# Fitting a nanobody to a DUF427 protein

A surface that mixes acids, bases, prolines and aromatic rings poses a chemical problem: a binder must cover the nonpolar patches while finding partners for the polar groups beside them. Here that surface belonged to a DUF427 domain-containing protein from Gammaproteobacteria, and the binder was a nanobody. All structures and binding effects were computed; none was measured.

Target sequence: MSHLCIRLINSDELLVSADAGQVQQIEGNYYIHPDCIDKDKFETSDRIYNCPVKGTSYWVDVKTKRGYLNDICWVYPDPLPDYRHIAGWYGFYPEQRKYEIEI

Starting nanobody: QVQLQESGGGLVQAGGSLRLSCAASGTLSNIYSMGWYRQAPGKEREFVAAIYSDGGTLYADSVKGRFTISRDNAKNTVYLQMNSLKPEDTAVYYCAVSKYTSSGKSLDTYWGQGTQVTVSS

Co-folded model of the target and the binder:
């Protein structure tokens, strides 16, 4: 792949644009480098998920032109050692009713 | 709030060695990792090596056994010793620092300007 886009469902609003070097696919999910994340739109919440193999992640919300969406992606700021390659990267499910991933 | 100055790039024959340095300055608290990426013409930027706050290291498969990352904490400087260099190592090498945000819930990445490494055959 050369480029990945994540677009709000049924919309022309682009949420994420990343080059192949800014994307990792781990266990089916897409992890996006933090440089591709607009921090004025994406807001890391206090809601957590404790993964037994990756550590603690935080759910991330996004402000869109059509409203505020909770839990659009997640981030591990300090994952367990085997997953340090995704530290600070934003994870997205490959299929989600709120967006489409275009490759 | 973090400034990175790279040095040590240049032209070297295949099989040779270079040592890259990256001096960090500015606000240096809460650093998660320091490391190196590279970008060859016509290719995307790729990971090379990182050293973490606990001293652990990570290397891309393409450089394992040939490159060694190290850190001098007193100088806030990270080094990349590159041995057994090959033409495919030719790239611009970028220093990168990952630092916790103020909330501690995510990381920000800071980049140097890059230093050219050219390996002739």
């Amino acid at each position: 792949m050369s480029h990945l886009c994540i677009r709000l469902i049924n919309s022309d609003e682009l949420l994420v644009s990343a080059d192949a070097g800014q994307v990792q696919q781990i266990e089916g999910n897409y992890y996006i480098h933090p440089d591709c994340i607009d921090k004025d739109k994406f807001e890391t919440s206090d809601r957590i998920y404790n993964c037994p193999v990756k550590g603690t992640s935080y759910w991330v919300d996004v402000k869109t032109k059509r409203g505020y969406l909770n839990d659009i992606c997640w981030v591990y700021p300090d994952p367990l050692p085997d997953y340090r390659h995704i530290a600070g990267w934003y994870g997205f499910y490959p299929e989600q009713r709120k967006y489409e991933i275009e490759i | 709030q973090v400034q990175l100055q790279e040095s040590g790039g240049g032209l070297v024959q295949a099989g040779g060695s270079l040592r890259l340095s990256c001096a960090a300055s500015g606000t240096l608290s809460n650093i998660y990792s320091m490391g190196w990426y590279r970008q060859a013409p016509g290719k995307e930027r790729e990971f090379v090596a990182a050293i973490y706050s606990d001293g652990g290291t990570l290397y891309a498969d393409s450089v394992k056994g040939r490159f060694t990352i190290s850190r001098d904490n007193a100088k806030n400087t990270v080094y990349l010793q590159m041995n057994s260099l090959k033409p495919e190592d030719t790239a611009v090498y970028y220093c990168a620092v990952s630092k916790y945000t103020s909330s501690g819930k995510s990381l920000d990445t800071y980049w140097g300007q890059g230093t050219q490494v050219t390996v002739s055959s």

Numbering ran sequentially along each chain, rather than by an antibody scheme. The nanobody's CDR1 and CDR2 loops met the target between D78 and A87, while CDR3 supplied most of the contacts. Every mutation was made in the binder, on the best design so far.

## 1. K105->R and S106->D

With K105->R and S106->D in CDR3, computed binding went down sharply. The lysine had lain against target T44 and Y58 and formed a salt bridge with D46, while the serine only grazed target V75, P77 and Y90. The mutant could not be placed reliably, and neither mutation could be blamed alone.

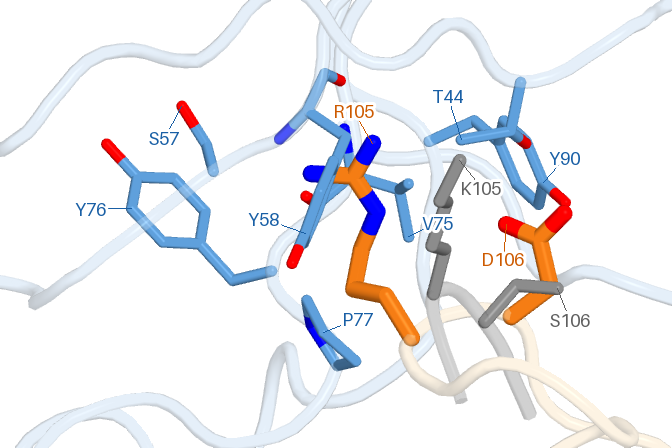
K105->R and S106->D overlaid on the earlier pose near target T44, Y58 and Y90, with old side chains gray, new ones orange and the target blue. Dashes in these pictures mark polar contacts in a single prediction; some don't hold up in repeat predictions, and the text doesn't count them.

## 2. Y32->K and D108->P

Pairing Y32->K in CDR1 with D108->P in CDR3 sent computed binding far down. The tyrosine had rested on target D78 and A87, and the aspartate had paired with target K39. No dependable pose emerged; losing the ring, losing the charge or constraining the backbone could each have mattered.

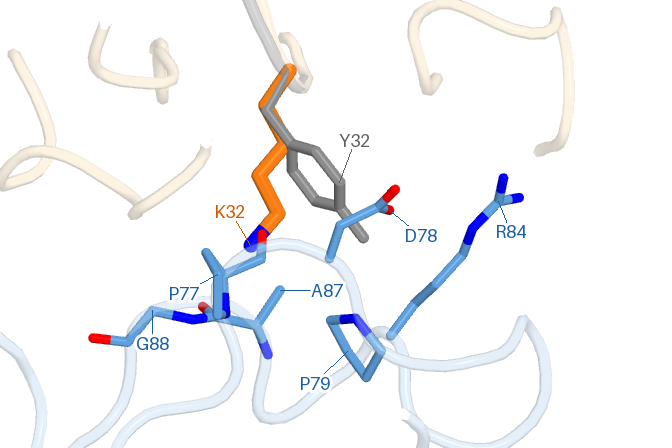
Y32->K overlaid on the earlier pose near target D78 and A87.

## 3. S98->N and T109->F

Computed binding went up with S98->N and T109->F, both in CDR3. Neither residue at 98 touched the target consistently. At 109, threonine had reached only target H33, whereas phenylalanine also covered P34. Aromatic rings sit well against proline, a plausible source of the gain, though the mutations were not separated. Both were carried forward.

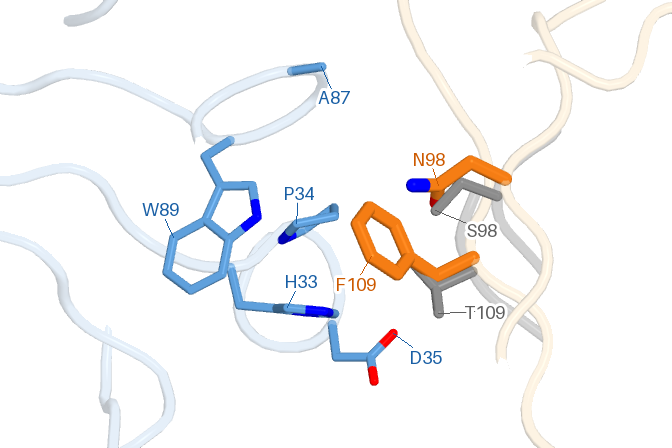
T109->F and S98->N with target H33, P34 and W89.

## 4. F109->Y

F109->Y brought computed binding down steeply. The ring still met target H33 and P34. Elsewhere, binder S106 lost a hydrogen bond it had been making to target Y90, while binder Y100 gained one to the target's P77 backbone. The added hydroxyl may have been awkward to accommodate, but these contacts hardly explained so large a drop.

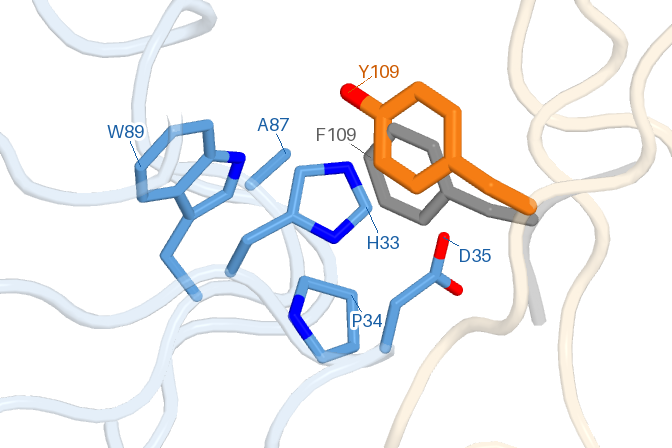
F109->Y beside target H33, P34 and D35.

## 5. Y52->R and G104->F

For Y52->R in CDR2 with G104->F in CDR3, computed binding went down heavily, leaving the pose uncertain. The tyrosine had leaned on target R84, which might repel another arginine. The glycine had just brushed target P77, where a ring might have crowded the loop.

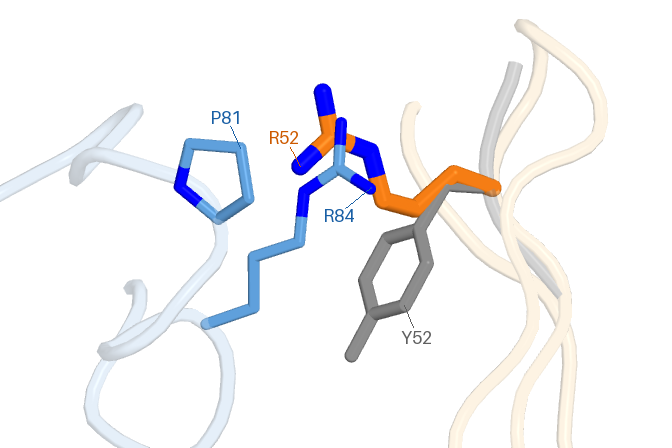
Y52->R overlaid on the earlier pose near target P81 and R84.

## 6. S106->D

On its own, S106->D took computed binding up. Serine had hydrogen-bonded to target Y90; aspartate bonded to both Y90 and T44 and nestled against the latter. A carboxylate can accept bonds from two hydroxyls, which probably suited this spot. The target's P77 backbone also gained a bond from binder Y100, and target K39 gained one to the backbone of binder L107.

This became the best design so far. It also cast suspicion on K105->R in the first mutant, although the background had since changed.

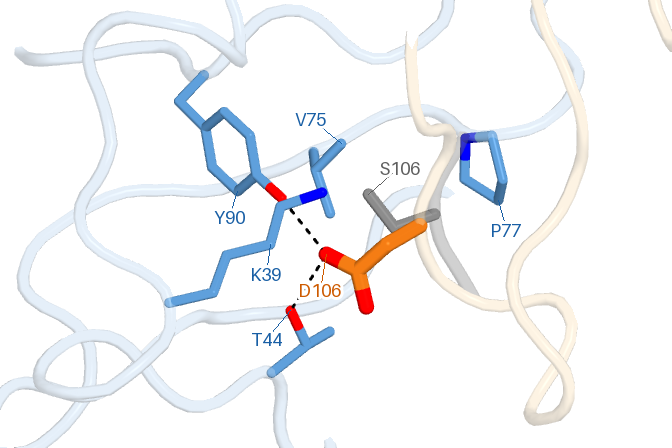
S106->D among target K39, T44 and Y90.

## 7. Y32->R and Y100->F

Y32->R in CDR1 plus Y100->F in CDR3 drove computed binding far down, with no trustworthy pose. One mutation removed the ring beside target D78 and A87. The other kept a ring but removed the hydroxyl available to the target's P77 backbone. Their effects could not be disentangled.

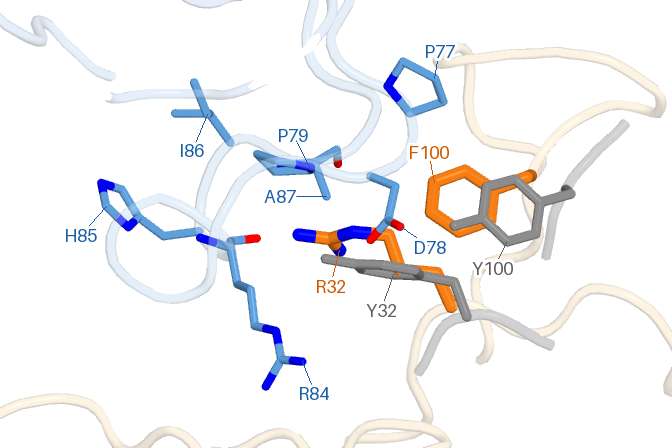
Y32->R and Y100->F overlaid on the earlier pose near target P77, D78 and A87.

## 8. Y100->H

After Y100->H, computed binding stayed about level. Histidine, another ring able to donate a hydrogen bond, reproduced both the contact with target P77 and the bond to its backbone. Binder L107 lost its backbone bond to target K39, apparently at little cost. Tyrosine was retained.

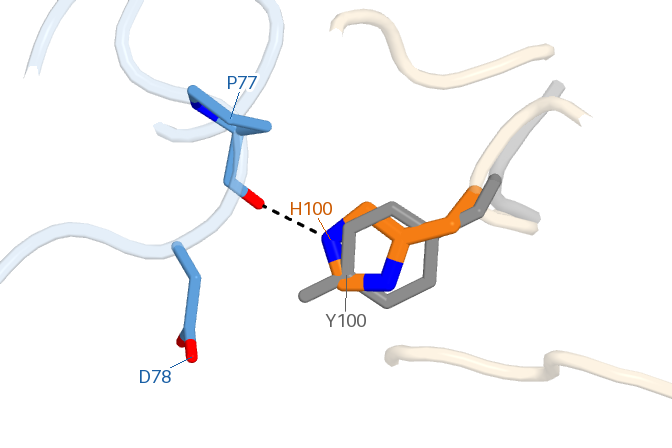
Y100->H beside target P77 and D78.

## 9. Y32->F and L58->R

Computed binding went down a long way with Y32->F in CDR1 and L58->R in CDR2. The first removed only a hydroxyl near target D78. The second put a positive charge where leucine had touched target H85, next to R84. Repulsion was conceivable, but without a credible pose the cause remained open.

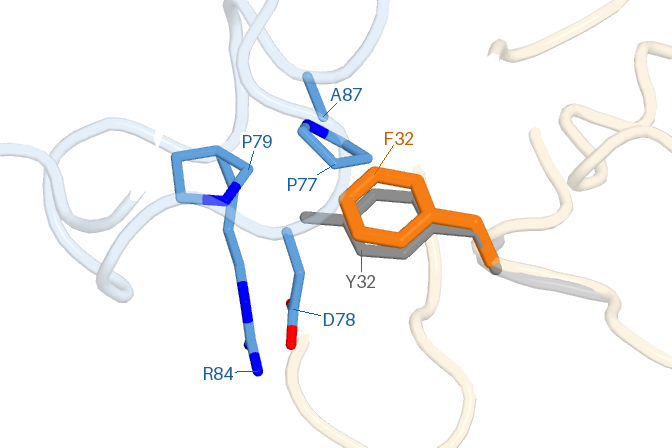
Y32->F overlaid on the earlier pose near target D78 and A87.

## 10. K105->F

K105->F alone pushed computed binding sharply down, and the binder's placement became unclear. Lysine had been doing several jobs: lying along target T44 and Y58, hydrogen-bonding to the S45 backbone and pairing with D46. Phenylalanine could offer nonpolar contact but neither polar interaction, which likely accounted for the loss.

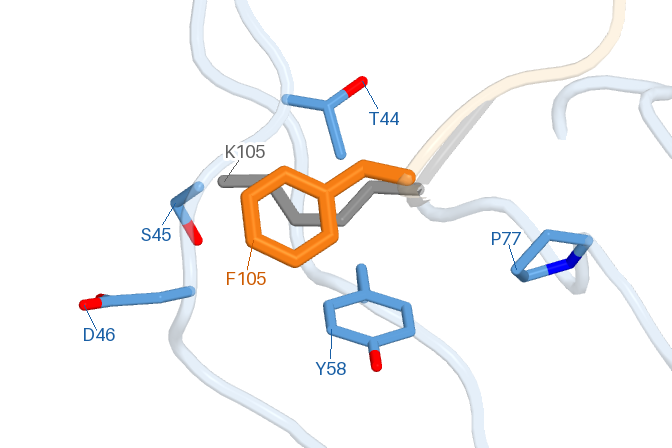
K105->F near target T44, S45, D46 and Y58.

## 11. Y100->V and K105->V

Two CDR3 mutations, Y100->V and K105->V, took computed binding far down. No convincing complex was modelled. Valine's short hydrocarbon side chain could replace neither tyrosine's bond to the target's P77 backbone nor lysine's salt bridge to target D46. Given the previous mutant, losing lysine might have been enough.

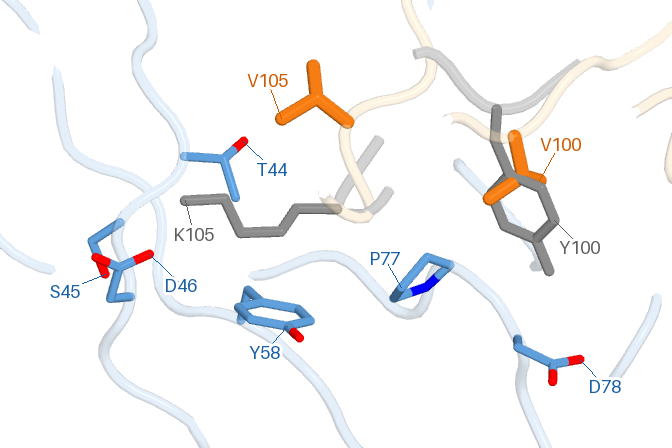
Y100->V and K105->V overlaid on the earlier pose near target D46, Y58 and P77.

## 12. L107->P

With L107->P in CDR3, computed binding went down severely and the pose was unresolved. Leucine had fitted against target P77, A87 and G88, while its backbone bonded to target K39. Proline has less reach and restricts the backbone, so it may have disturbed both the fit and the loop's shape.

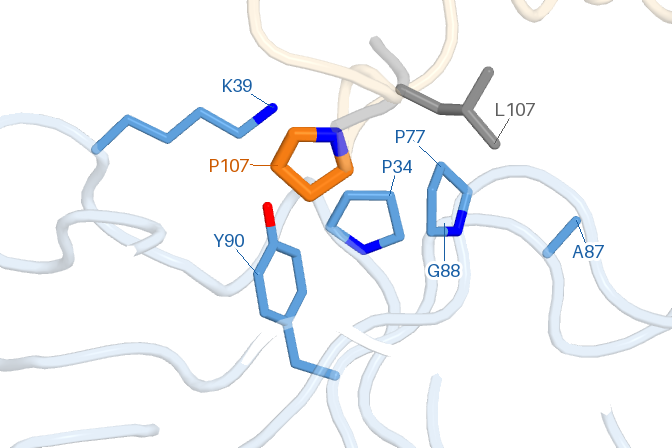
L107->P overlaid on the earlier pose near target K39, P77, A87 and G88.

## 13. Y100->L

Y100->L left computed binding essentially unchanged. Leucine only skimmed target P77 and lost tyrosine's bond to its backbone. Binder L107 also let go of target P77 and K39, while binder Y32 gained a hydrogen bond to target D78, perhaps compensating. Neither a ring nor a hydrogen bond seemed essential at 100, but the mutation was not carried forward.

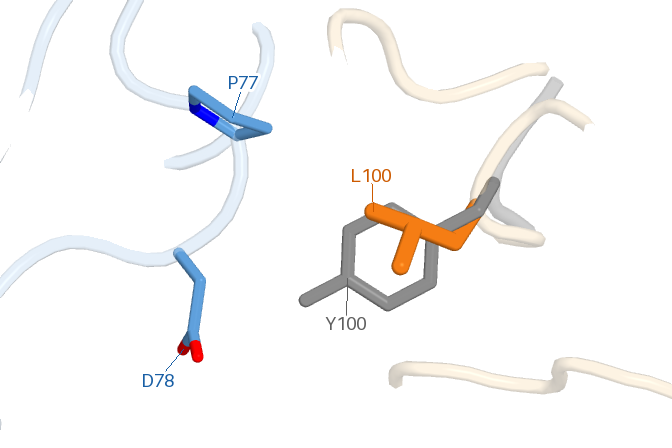
Y100->L beside target P77 and D78.

## 14. D108->Y

Down went computed binding with D108->Y, and by a wide margin. Aspartate's salt bridge to target K39 was unavailable to a bulky, neutral tyrosine, and no reliable pose was found. Together with the earlier proline mutant, this suggested that the site needed its negative charge.

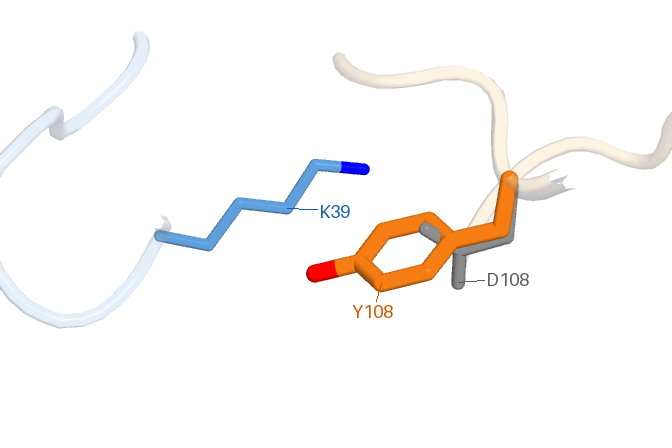
D108->Y overlaid on the earlier pose near target K39.

## 15. D54->P

D54->P in CDR2 also sent computed binding steeply down. Aspartate had formed a salt bridge with target R84, while the mutant had no well-defined placement. Proline both removed the charge and constrained the loop, and either could have been responsible.

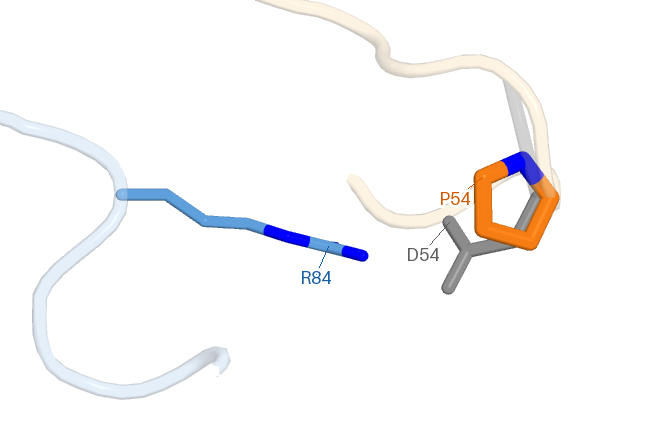
D54->P overlaid on the earlier pose near target R84.

## 16. L58->F and K105->R

Combining L58->F in CDR2 with K105->R in CDR3 brought computed binding far down. Phenylalanine made only glancing contact with target H85, where leucine had sat snugly. Arginine touched target T44, S45, D46 and Y58, but lost lysine's salt bridge to D46 and bond to the S45 backbone. Its broad, flat tip seemed a poor geometric match despite the same charge, though either mutation could have contributed.

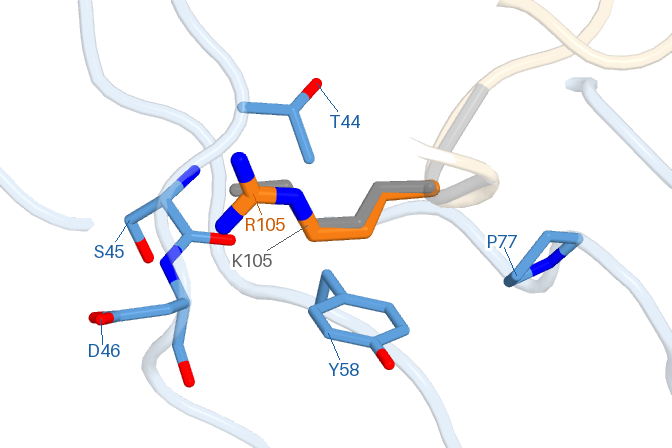
K105->R among target T44, S45, D46 and Y58.

## What this target wanted

The best design overall was the sixth mutant, carrying S98->N, S106->D and T109->F. Its computed binding was far above the starting design's, with a confidently predicted interface.

Final nanobody: QVQLQESGGGLVQAGGSLRLSCAASGTLSNIYSMGWYRQAPGKEREFVAAIYSDGGTLYADSVKGRFTISRDNAKNTVYLQMNSLKPEDTAVYYCAVNKYTSSGKDLDFYWGQGTQVTVSS

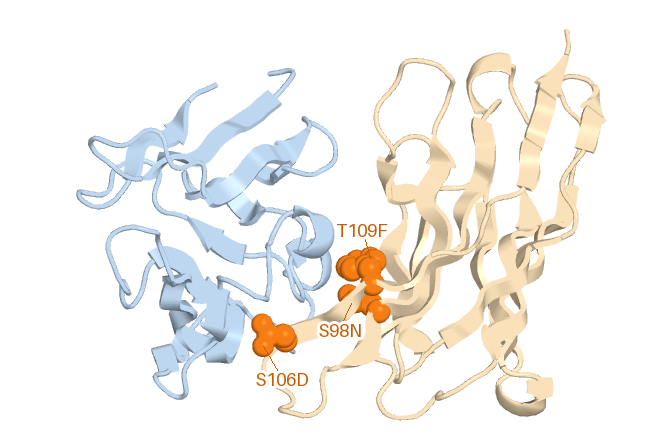
The final complex, with the target pale blue, the binder pale orange and side chains differing from the start as orange spheres.

The predictions favored a precise pattern along the binder's CDR3: lysine at 105 for target S45 and D46, aspartate at 106 for target T44 and Y90, leucine at 107 against target P77, A87 and G88, and aspartate at 108 for target K39. At 109 they favored phenylalanine over target H33 and P34. Position 100 was more forgiving, accepting tyrosine, histidine or leucine.

In CDR2, they favored aspartate at 54 opposite target R84. Binder Y32, Y52 and L58 also seemed worth keeping, although they were changed only in double mutants. Framework W111's hydrogen bond to target D35 went untested, as did the like-charge approach of framework E44 to target D19.

The changes to avoid, by these predictions, were removing a salt-bridge partner, putting proline at the tested contact positions, and assuming that similar side chains were interchangeable: tyrosine for phenylalanine at 109 was costly, and arginine for lysine at 105 remained suspect.